# Changing a minibinder against a mycobacterial protein

Our target was the 2,4-diaminopentanoate dehydrogenase C-terminal domain-containing protein from Mycobacterium.

Target sequence: MALYASGIEPGFAADYPPLVLSTQSSSIEEIHALEIGLYDDYGVADFMSNALGFGRPLDYQPWMGFPGAIAGDWQGQLRLLADALGIQLREIRETFDRAVTNRTLNVAMGTIEAGTCAGIRMQAIGLSEDGREVIVIEHVTRLAHDVAPHWPSGIGDLSYRIVITGEPDIECTMAATLRDPRRAGIPGMTSGAGAMVATRSPAEQT

Starting minibinder: MRELVEEIIRYIRENYPDYELRIAKYRDDDGEEYVYIFPTRDDDDAFAFVVDDEDNVKVEALPPEDVPAFFRR

Structure prediction before any mutation:
């Protein structure tokens, strides 16, 4: 399947779930929407390597590492959430962290040597007028479950986690499992740090 | 827009020395202007840095029907 996304989508966890869960809140201090995914079956090797840095040494600079690229892709959803919650964002920041594998991995994109990138962690962070982090969209993407054990861990191969800090504190975790393994790694069926279907041309939709 | 485009070009040249760099301007149906910067090697998939007139940058994939216009000049 060809990739037709117009950008890296922030994903399902940053869409409806924070808004639905927040109906239970009398006050909200922060919303953190996480996607946690395993991309061992995702075989778009050029994107994985070039844009995300998978299989590269950490001194390689991936396309998503350009300052502002993550925020550029995700700021629209941050602002949508902020508007729905009546929060004015003063600033949007981003982070991009990478982790290596300690062992050789054999995954759909190819062989990933020990000491090269096998985990990425991206955040777009909305700051309130007083400088507090109030909305965070985060993706944690690994090529194996044992990579970066201190980063958030999910359930199975794809999970979404929404954390609302406030009154009450709310945490919701959802896991998605594809019944048809031939659809694994298809952008737009699952959200992730890879190529995603965010907007489609009319030809793609028909 | 010009300064951000120049920063992206420097980033590409510093980090992808074996990639060709192609730049195209695009104006959508609403009249909004974009600069597309393609770091390409051979016939790789069309991922681009895209800069809008508000100095936002994105990394995007292009629809297959649009890719030949950017790469086959």
């Amino acid at each position: 399947m060809a990739l037709y996304a117009s950008g890296i989508e922030p994903g399902f966890a940053a869409d409806y779930p924070p808004l639905v869960l927040s109906t239970q809140s009398s006050s909200i201090e922060e919303i953190h929407a996480l996607e946690i995914g395993l991309y061992d079956d995702y075989g778009v090797a050029d994107f994985m390597s070039n844009a995300l840095g998978f299989g590269r040494p950490l001194d390689y600079q991936p396309w998503m590492g350009f300052p502002g690229a993550i925020a550029g892709d995700w700021q629209g959803q941050l602002r949508l959430l902020a508007d729905a919650l009546g929060i004015q964002l003063r600033e949007i920041r981003e982070t991009f962290d990478r982790a290596v594998t300690n062992r050789t991995l054999n995954v759909a994109m190819g062989t990933i040597e020990a000491g090269t990138c096998a985990g990425i962690r991206m955040q777009a962070i909305g700051l309130s007028e007083d400088g507090r982090e109030v909305i965070v969209i985060e993706h944690v993407t690994r090529l194996a479950h044992d990579v970066a054990p201190h980063w958030p861990s999910g359930i199975g191969d794809l999970s979404y986690r929404i954390v609302i800090t406030g009154e009450p504190d709310i945490e919701c975790t959802m896991a998605a499992t594809l019944r048809d393994p031939r659809r694994a790694g298809i952008p737009g069926m699952t959200s992730g740090a890879g190529a995603m279907v965010a907007t489609r041309s009319p030809a793609e939709q028909t | 827009m010009r300064e951000l485009v120049e920063e992206i070009i420097r980033y590409i040249r510093e980090n992808y020395p074996d990639y060709e760099l192609r730049i195209a301007k695009y104006r959508d149906d609403d009249g909004e202007e974009y600069v597309y910067i393609f770091p390409t090697r051979d016939d790789d998939d069309a991922f681009a840095f895209v800069v809008d007139d508000e100095d936002n940058v994105k990394v995007e994939a292009l629809p297959p029907e649009d890719v030949p216009a950017f790469f086959r000049r």

All the structures and effects here came from a prediction model, and real binding may differ.

## K58R/E65I

We begin with K58R/E65I, which was predicted to make the binder bind no differently. On the binder's fourth strand, arginine lay against target G72 and D73 just as lysine had, keeping a positive charge near the aspartate. In its second helix, I65 grazed target A2, Y4 and A5, where glutamate had made no lasting contact. The pose moved, but we kept the starting design as the parent sequence, the best so far.

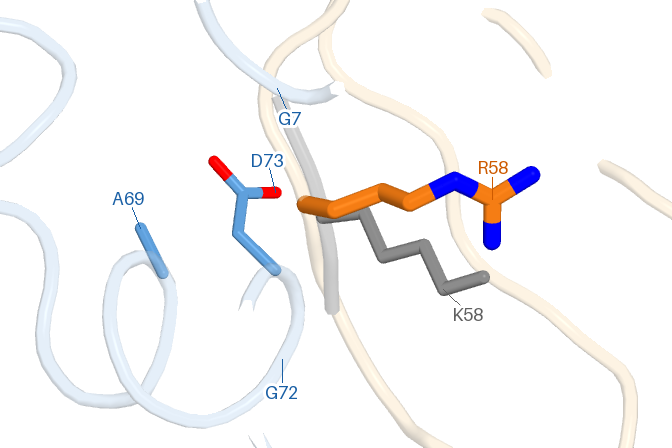
K58R near target G7, A69, G72 and D73, with the old side chain in gray, the new one in orange and target residues in blue. Each close-up shows one of several predicted models, with close polar atoms joined by dashes; a bond that most other predictions lack is treated as absent in the text.

## K58Y

For this target, K58Y had no clear predicted effect. The tyrosine kept the contacts with target G72 and D73 and also reached P202 as the binder shifted. So a positive charge did not seem essential here. The parent sequence stayed.

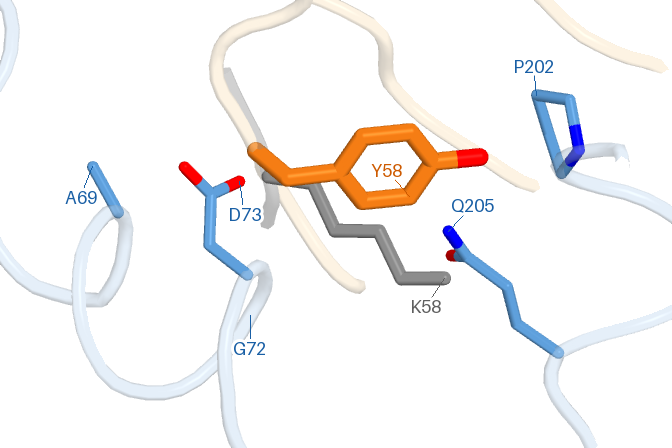
K58Y beside target A69, G72, D73, P202 and Q205.

## I8W/V57S

The I8W/V57S changes badly hurt predicted binding and were dropped. Binder I8, in the first helix, and V57, on the fourth strand, had both rested against target F66, with V57 also meeting G68. The mutant could not be placed reliably. A bulky tryptophan might have crowded F66, or a small polar serine left it poorly covered; we could not tell which.

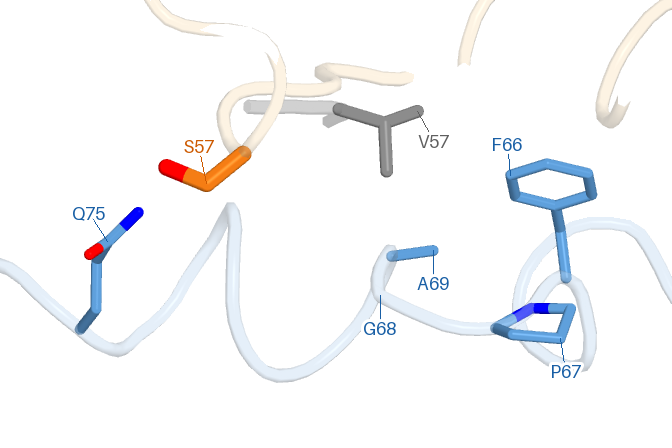
V57S, with the mutant laid onto the earlier design's pose, near target F66, P67, G68 and A69.

## L4I/F49L

With the parent sequence as the baseline, L4I/F49L lowered predicted affinity. Binder L4, in the first helix, had touched target F66, while F49, on the third strand, had met both W63 and F66. The mutant's position was too uncertain to read new contacts. Losing a ring that served two aromatic partners was a plausible cost, though F49L was never tried alone. We kept neither change.

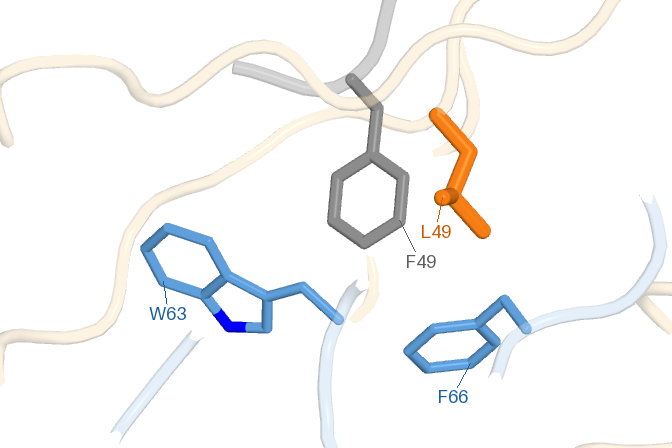
F49L with target W63 and F66.

## A61Y

A61Y left the binder binding about as well as before, according to the model. This fourth-strand alanine had only brushed target A5, S6 and G7. With tyrosine, the pose shifted and a backbone-to-backbone hydrogen bond formed with target S6. That bond needs no particular side chain, and with no net gain we left the parent sequence alone.

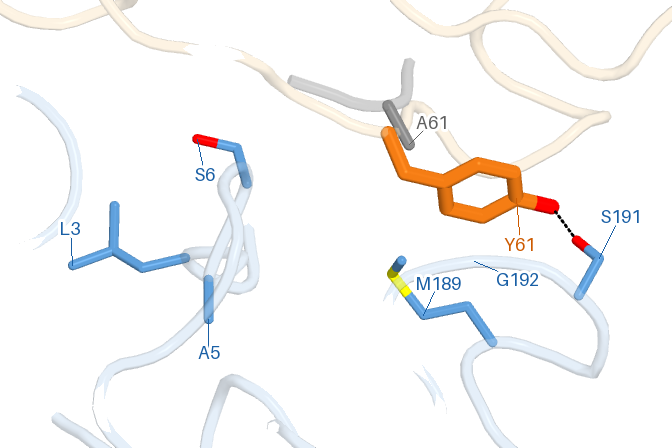
A61Y near target L3, A5, S6, M189, S191 and G192.

## L4V/F47T

The prediction for L4V/F47T was strongly favorable. On the binder's third strand, F47 had leaned on the target's own F47 and W63. Threonine kept both contacts and added a hydrogen bond to target D46. Its methyl group and hydroxyl plausibly suited this border between aromatic and acidic residues. Binder V4, meanwhile, lost the hold that leucine had on target F66.

The whole binder also moved. Its Y19 reached target W63, while its Y16 lost hydrogen bonds to that residue and its Y11 left target Q61. Like charges drew close too: binder R41 to target R56, and binder D45 to target D46. The credit belonged to the pair, and this mutant became the parent sequence.

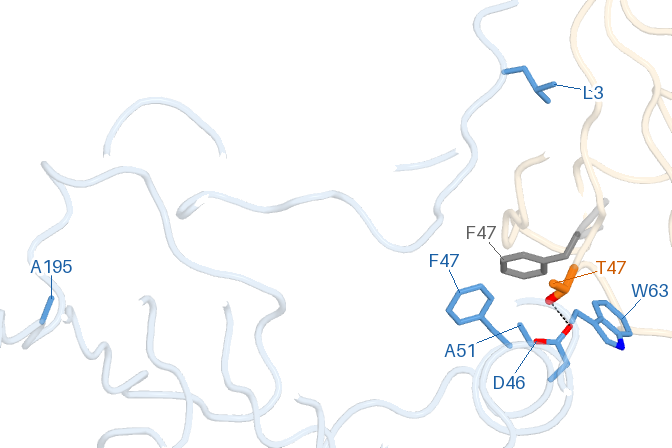
F47T among target D46, F47, A51 and W63.

## I8A

The I8A change hurt predicted binding. Alanine still touched target F66 from the first helix, but presumably covered less of the ring than isoleucine had. Binder Y11 gained a contact with target G65, while binder Y19 stopped lying against target N50. We retained isoleucine.

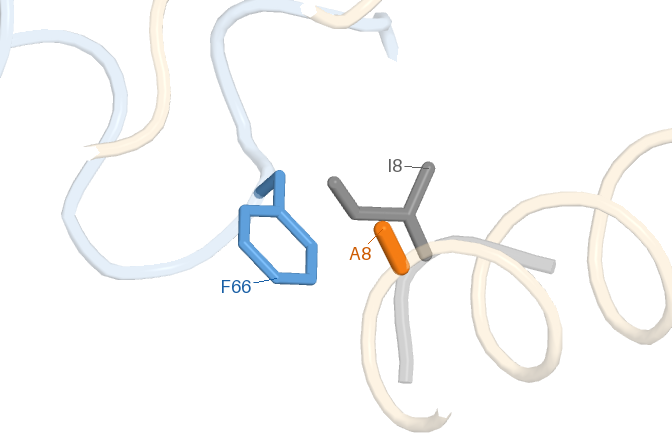
I8A next to target F66.

## I8A/Y19A

Measured against the parent sequence in the model, I8A/Y19A sharply lowered affinity, and we discarded it. Beyond trimming the contact with target F66, it removed a binder loop tyrosine that had hydrogen-bonded to target N50 and rested against N50 and W63. No trustworthy pose emerged. Since I8A alone had cost less, the extra damage pointed to Y19, whose ring and hydroxyl alanine could not replace.

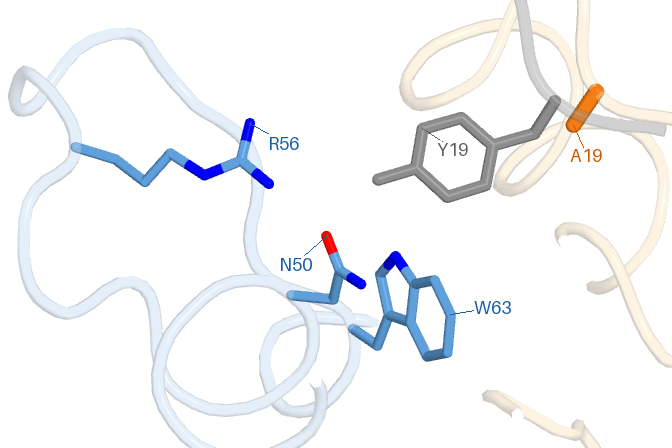
Y19A, with the mutant laid onto the earlier design's pose, near target N50, R56 and W63.

## E60G

With E60G, the binder was expected to bind much as before. In the parent sequence, this fourth-strand glutamate only skimmed target A5. Glycine made similarly faint contacts with target A5, S6, G7 and F47, and binder Y11 gained a hydrogen bond to the backbone of target Q61. The glutamate apparently contributed little, and we did not adopt the change.

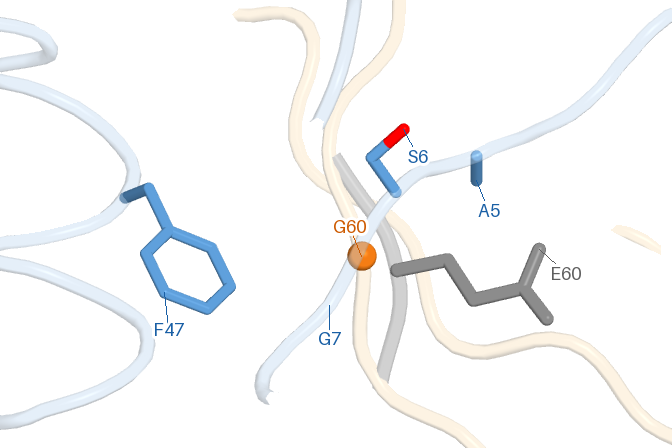
E60G beside target A5, S6, G7 and F47.

## Y11I/V59E

Y11I/V59E came out as highly unfavorable in the prediction, so it went no further. Binder Y11, in the first helix, had touched target F66 and hydrogen-bonded to the backbone of P62 and F66. Binder V59, on the fourth strand, had sat against target W63 and M64. The model found no convincing placement for the mutant. Putting a charge against those greasy residues could be costly, but so could losing the ring at position 11.

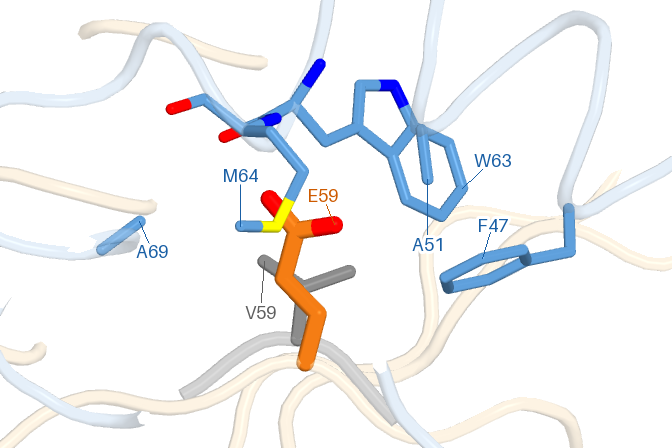
V59E, with the mutant laid onto the earlier design's pose, near target F47, W63 and M64.

## Y11F

The Y11F change helped predicted binding. Removing the hydroxyl gave up the hydrogen bonds to the target backbone, yet the ring now lay against target Q61 and W63 as well as F66. Elsewhere, binder V4 met target F66, binder I12 met target W63, and binder T47 added a backbone hydrogen bond to target D46, although binder Y19 lost touch with W63.

Notice that a well-seated ring seemed to be worth more here than the hydrogen bonds. This mutant became the parent sequence.

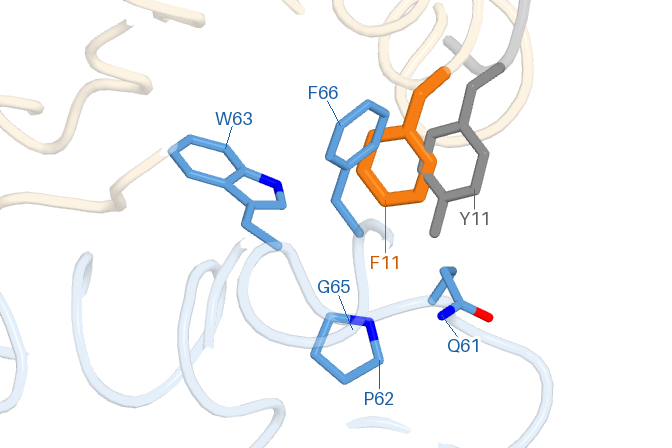
Y11F among target Q61, P62, W63, G65 and F66.

## Y26W/R41H

Relative to the parent sequence, Y26W/R41H raised predicted affinity. Position 26, on the binder's first strand, had no persistent target contact before or after, so contacts suggested no role for it. Binder R41, in a loop, had been close to target R56, whereas the mostly uncharged histidine made no stable contact. Binder Y19 also regained target W63. Relief of charge repulsion was a reasonable explanation, though neither change was isolated. We carried both forward.

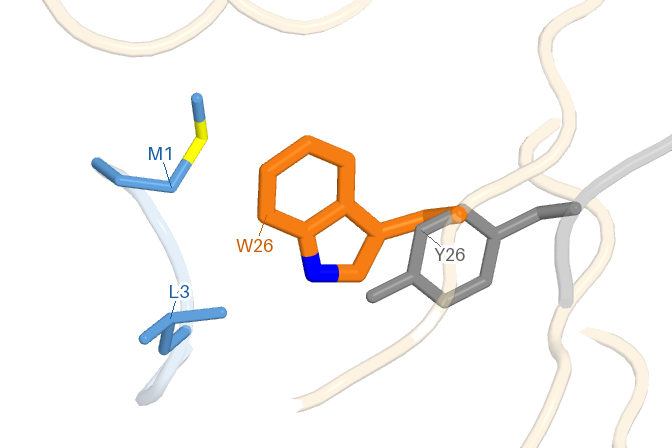
Y26W with target M1 and L3.

## V4E/D44E

V4E/D44E was predicted to make the binder bind far worse. Binder E4 lost valine's light touch on target F66. In a binder loop, D44 had only grazed target D46, but the longer glutamate brought its negative charge close. Binder T47 lost its hydrogen bonds to D46, and binder Y19 lost one to target R56. Repulsion may have unsettled this region, with V4E possibly contributing. We rejected the pair.

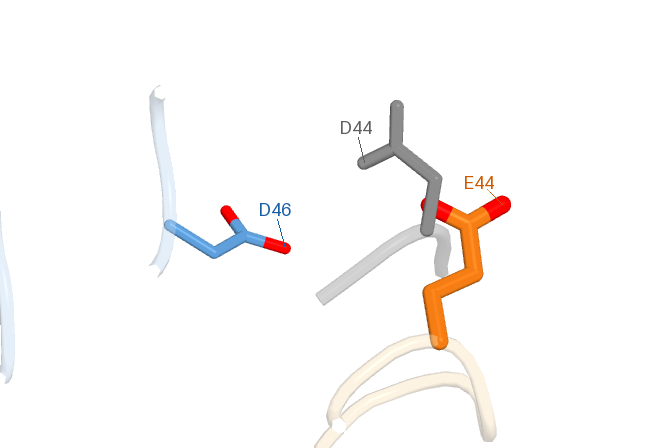
D44E near target D46.

## A46V/T47S

For this target, A46V/T47S was very unfavorable in the model. The binder's loop residue A46 had made a backbone hydrogen bond to target D46; valine merely pressed against it. Binder T47 had hydrogen-bonded to target D46 and the backbone of target F47, while touching F47 and W63. Serine kept only the W63 contact, and binder Y19 lost target R56 and W63.

A hydroxyl alone, then, did not preserve the network. The missing methyl group or the bulkier neighbor could have been responsible, and we kept neither.

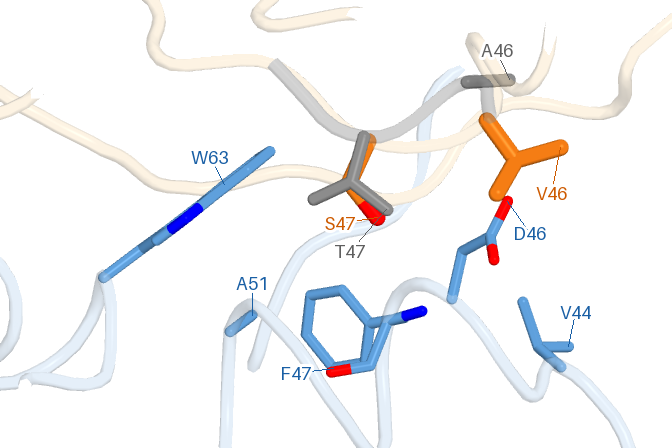
T47S and A46V with target V44, D46, F47, A51 and W63.

## Y36I/D45R

The Y36I/D45R changes hurt computed binding and were set aside. Binder D45, in a loop, had sat near target D46, so you might have expected arginine to form a salt bridge. It found no lasting partner. Neither did position 36, on the second strand, before or after. Binder V59 even gained target A51, and binder F70 gained target L3. The contacts did not explain this loss.

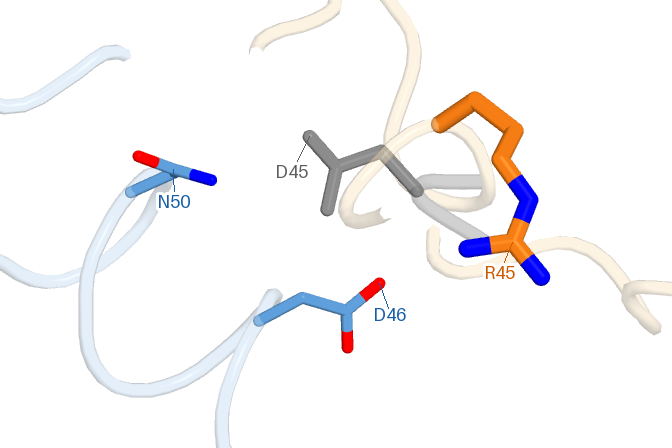
D45R near target D46 and N50.

## Y16R/P39V

Taking the parent sequence as the baseline, Y16R/P39V greatly reduced predicted affinity. The binder's loop residue Y16 had nestled against target Y60 and W63, hydrogen-bonding to both and to the backbone of Q61. Arginine still touched W63 and bonded to target N50, but it brought a positive charge near target R56. On the second strand, V39 met W63 as proline had.

Binder N15 took over some of the tyrosine's contacts, while binder Y19 lost its packing with N50 and its bond to R56. The disruption suggested Y16R as the larger problem, without proving it. The parent sequence stayed.

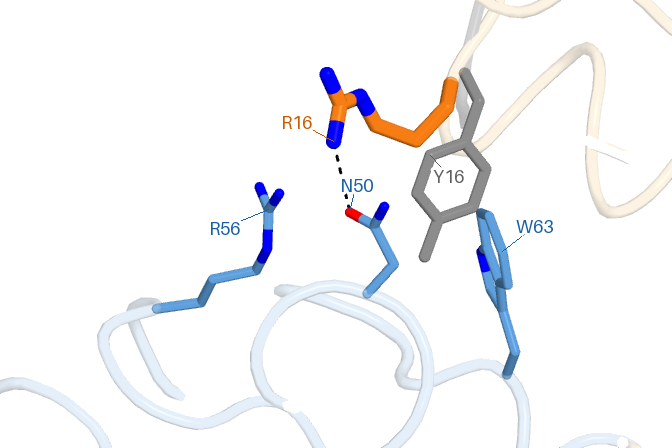
Y16R, with the old binder laid onto the new pose, near target N50, R56 and W63.

## A61R

A61R made the binder bind worse, by prediction. By now, binder A61 shared a backbone hydrogen bond with target S6 and touched target F47. Arginine kept F47 and reached target V44, but lost that bond. Binder Y19 and A46 also lost hydrogen bonds, to target R56 and D46 respectively. Tyrosine had been tolerated here in the starting design, so charge or the altered pose may have mattered more than size. We kept alanine.

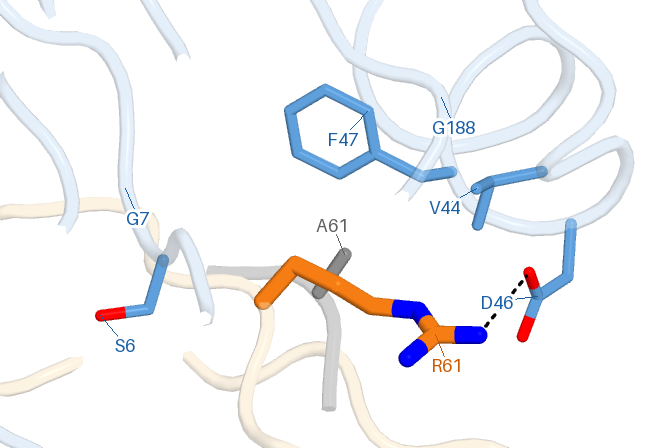
A61R among target S6, G7, V44, D46 and F47.

## I12Y/N56Y

The predicted effect of I12Y/N56Y was strongly unfavorable. Binder I12, in the first helix, had lightly touched target W63, and binder N56, on the fourth strand, had hydrogen-bonded to target Q75. The mutant had no dependable placement. Either tyrosine might have been too bulky, or the lost amide might have mattered. We kept the parent sequence.

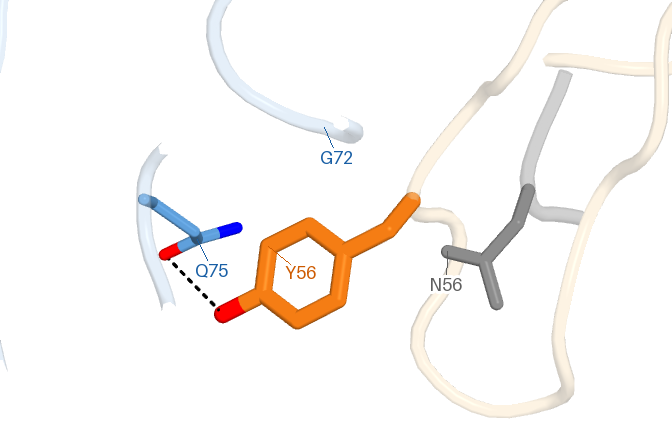
N56Y beside target G72 and Q75.

## The resulting design and what the target wants

The best design carried L4V/Y11F/Y26W/R41H/F47T. It was predicted to bind far better than the start, with a confidently modelled interface.

Final sequence: MREVVEEIIRFIRENYPDYELRIAKWRDDDGEEYVYIFPTHDDDDATAFVVDDEDNVKVEALPPEDVPAFFRR

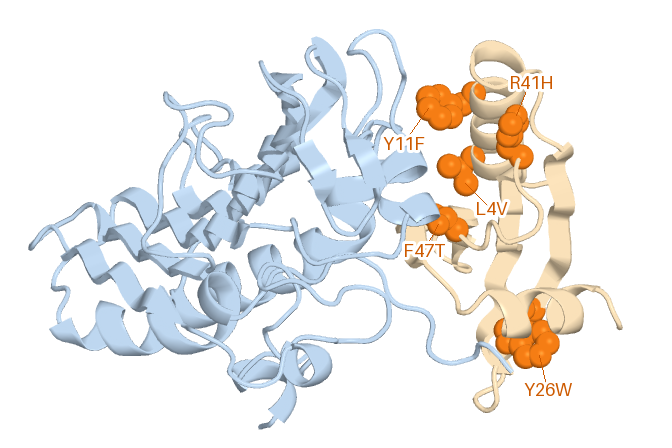
The whole final complex, with the target in pale blue, the binder in pale orange and side chains that differ from the start as orange spheres.

So what did the predictions favor? At the center was nonpolar cover for target W63 and F66, supplied by binder I8, F11, P39, F49, V57 and V59. Single changes supported isoleucine over alanine at position 8 and phenylalanine over tyrosine at 11. Around that patch, the model favored side chains that could both pack and hydrogen-bond: binder Y16 at target Y60 and W63, binder Y19 at target N50 and R56, and binder T47 at target D46 and F47. Binder A46 and A61 added backbone bonds, binder N56 bonded to target Q75, and binder positions 58 and 60 tolerated the changes we tried.

The predictions argued against shrinking binder I8 or Y19 and against arginine at 61. More tentatively, because the evidence came from paired changes, they disfavored polar or oversized residues in the nonpolar patch, positive charge near target R56, and more negative charge pushed toward target D46.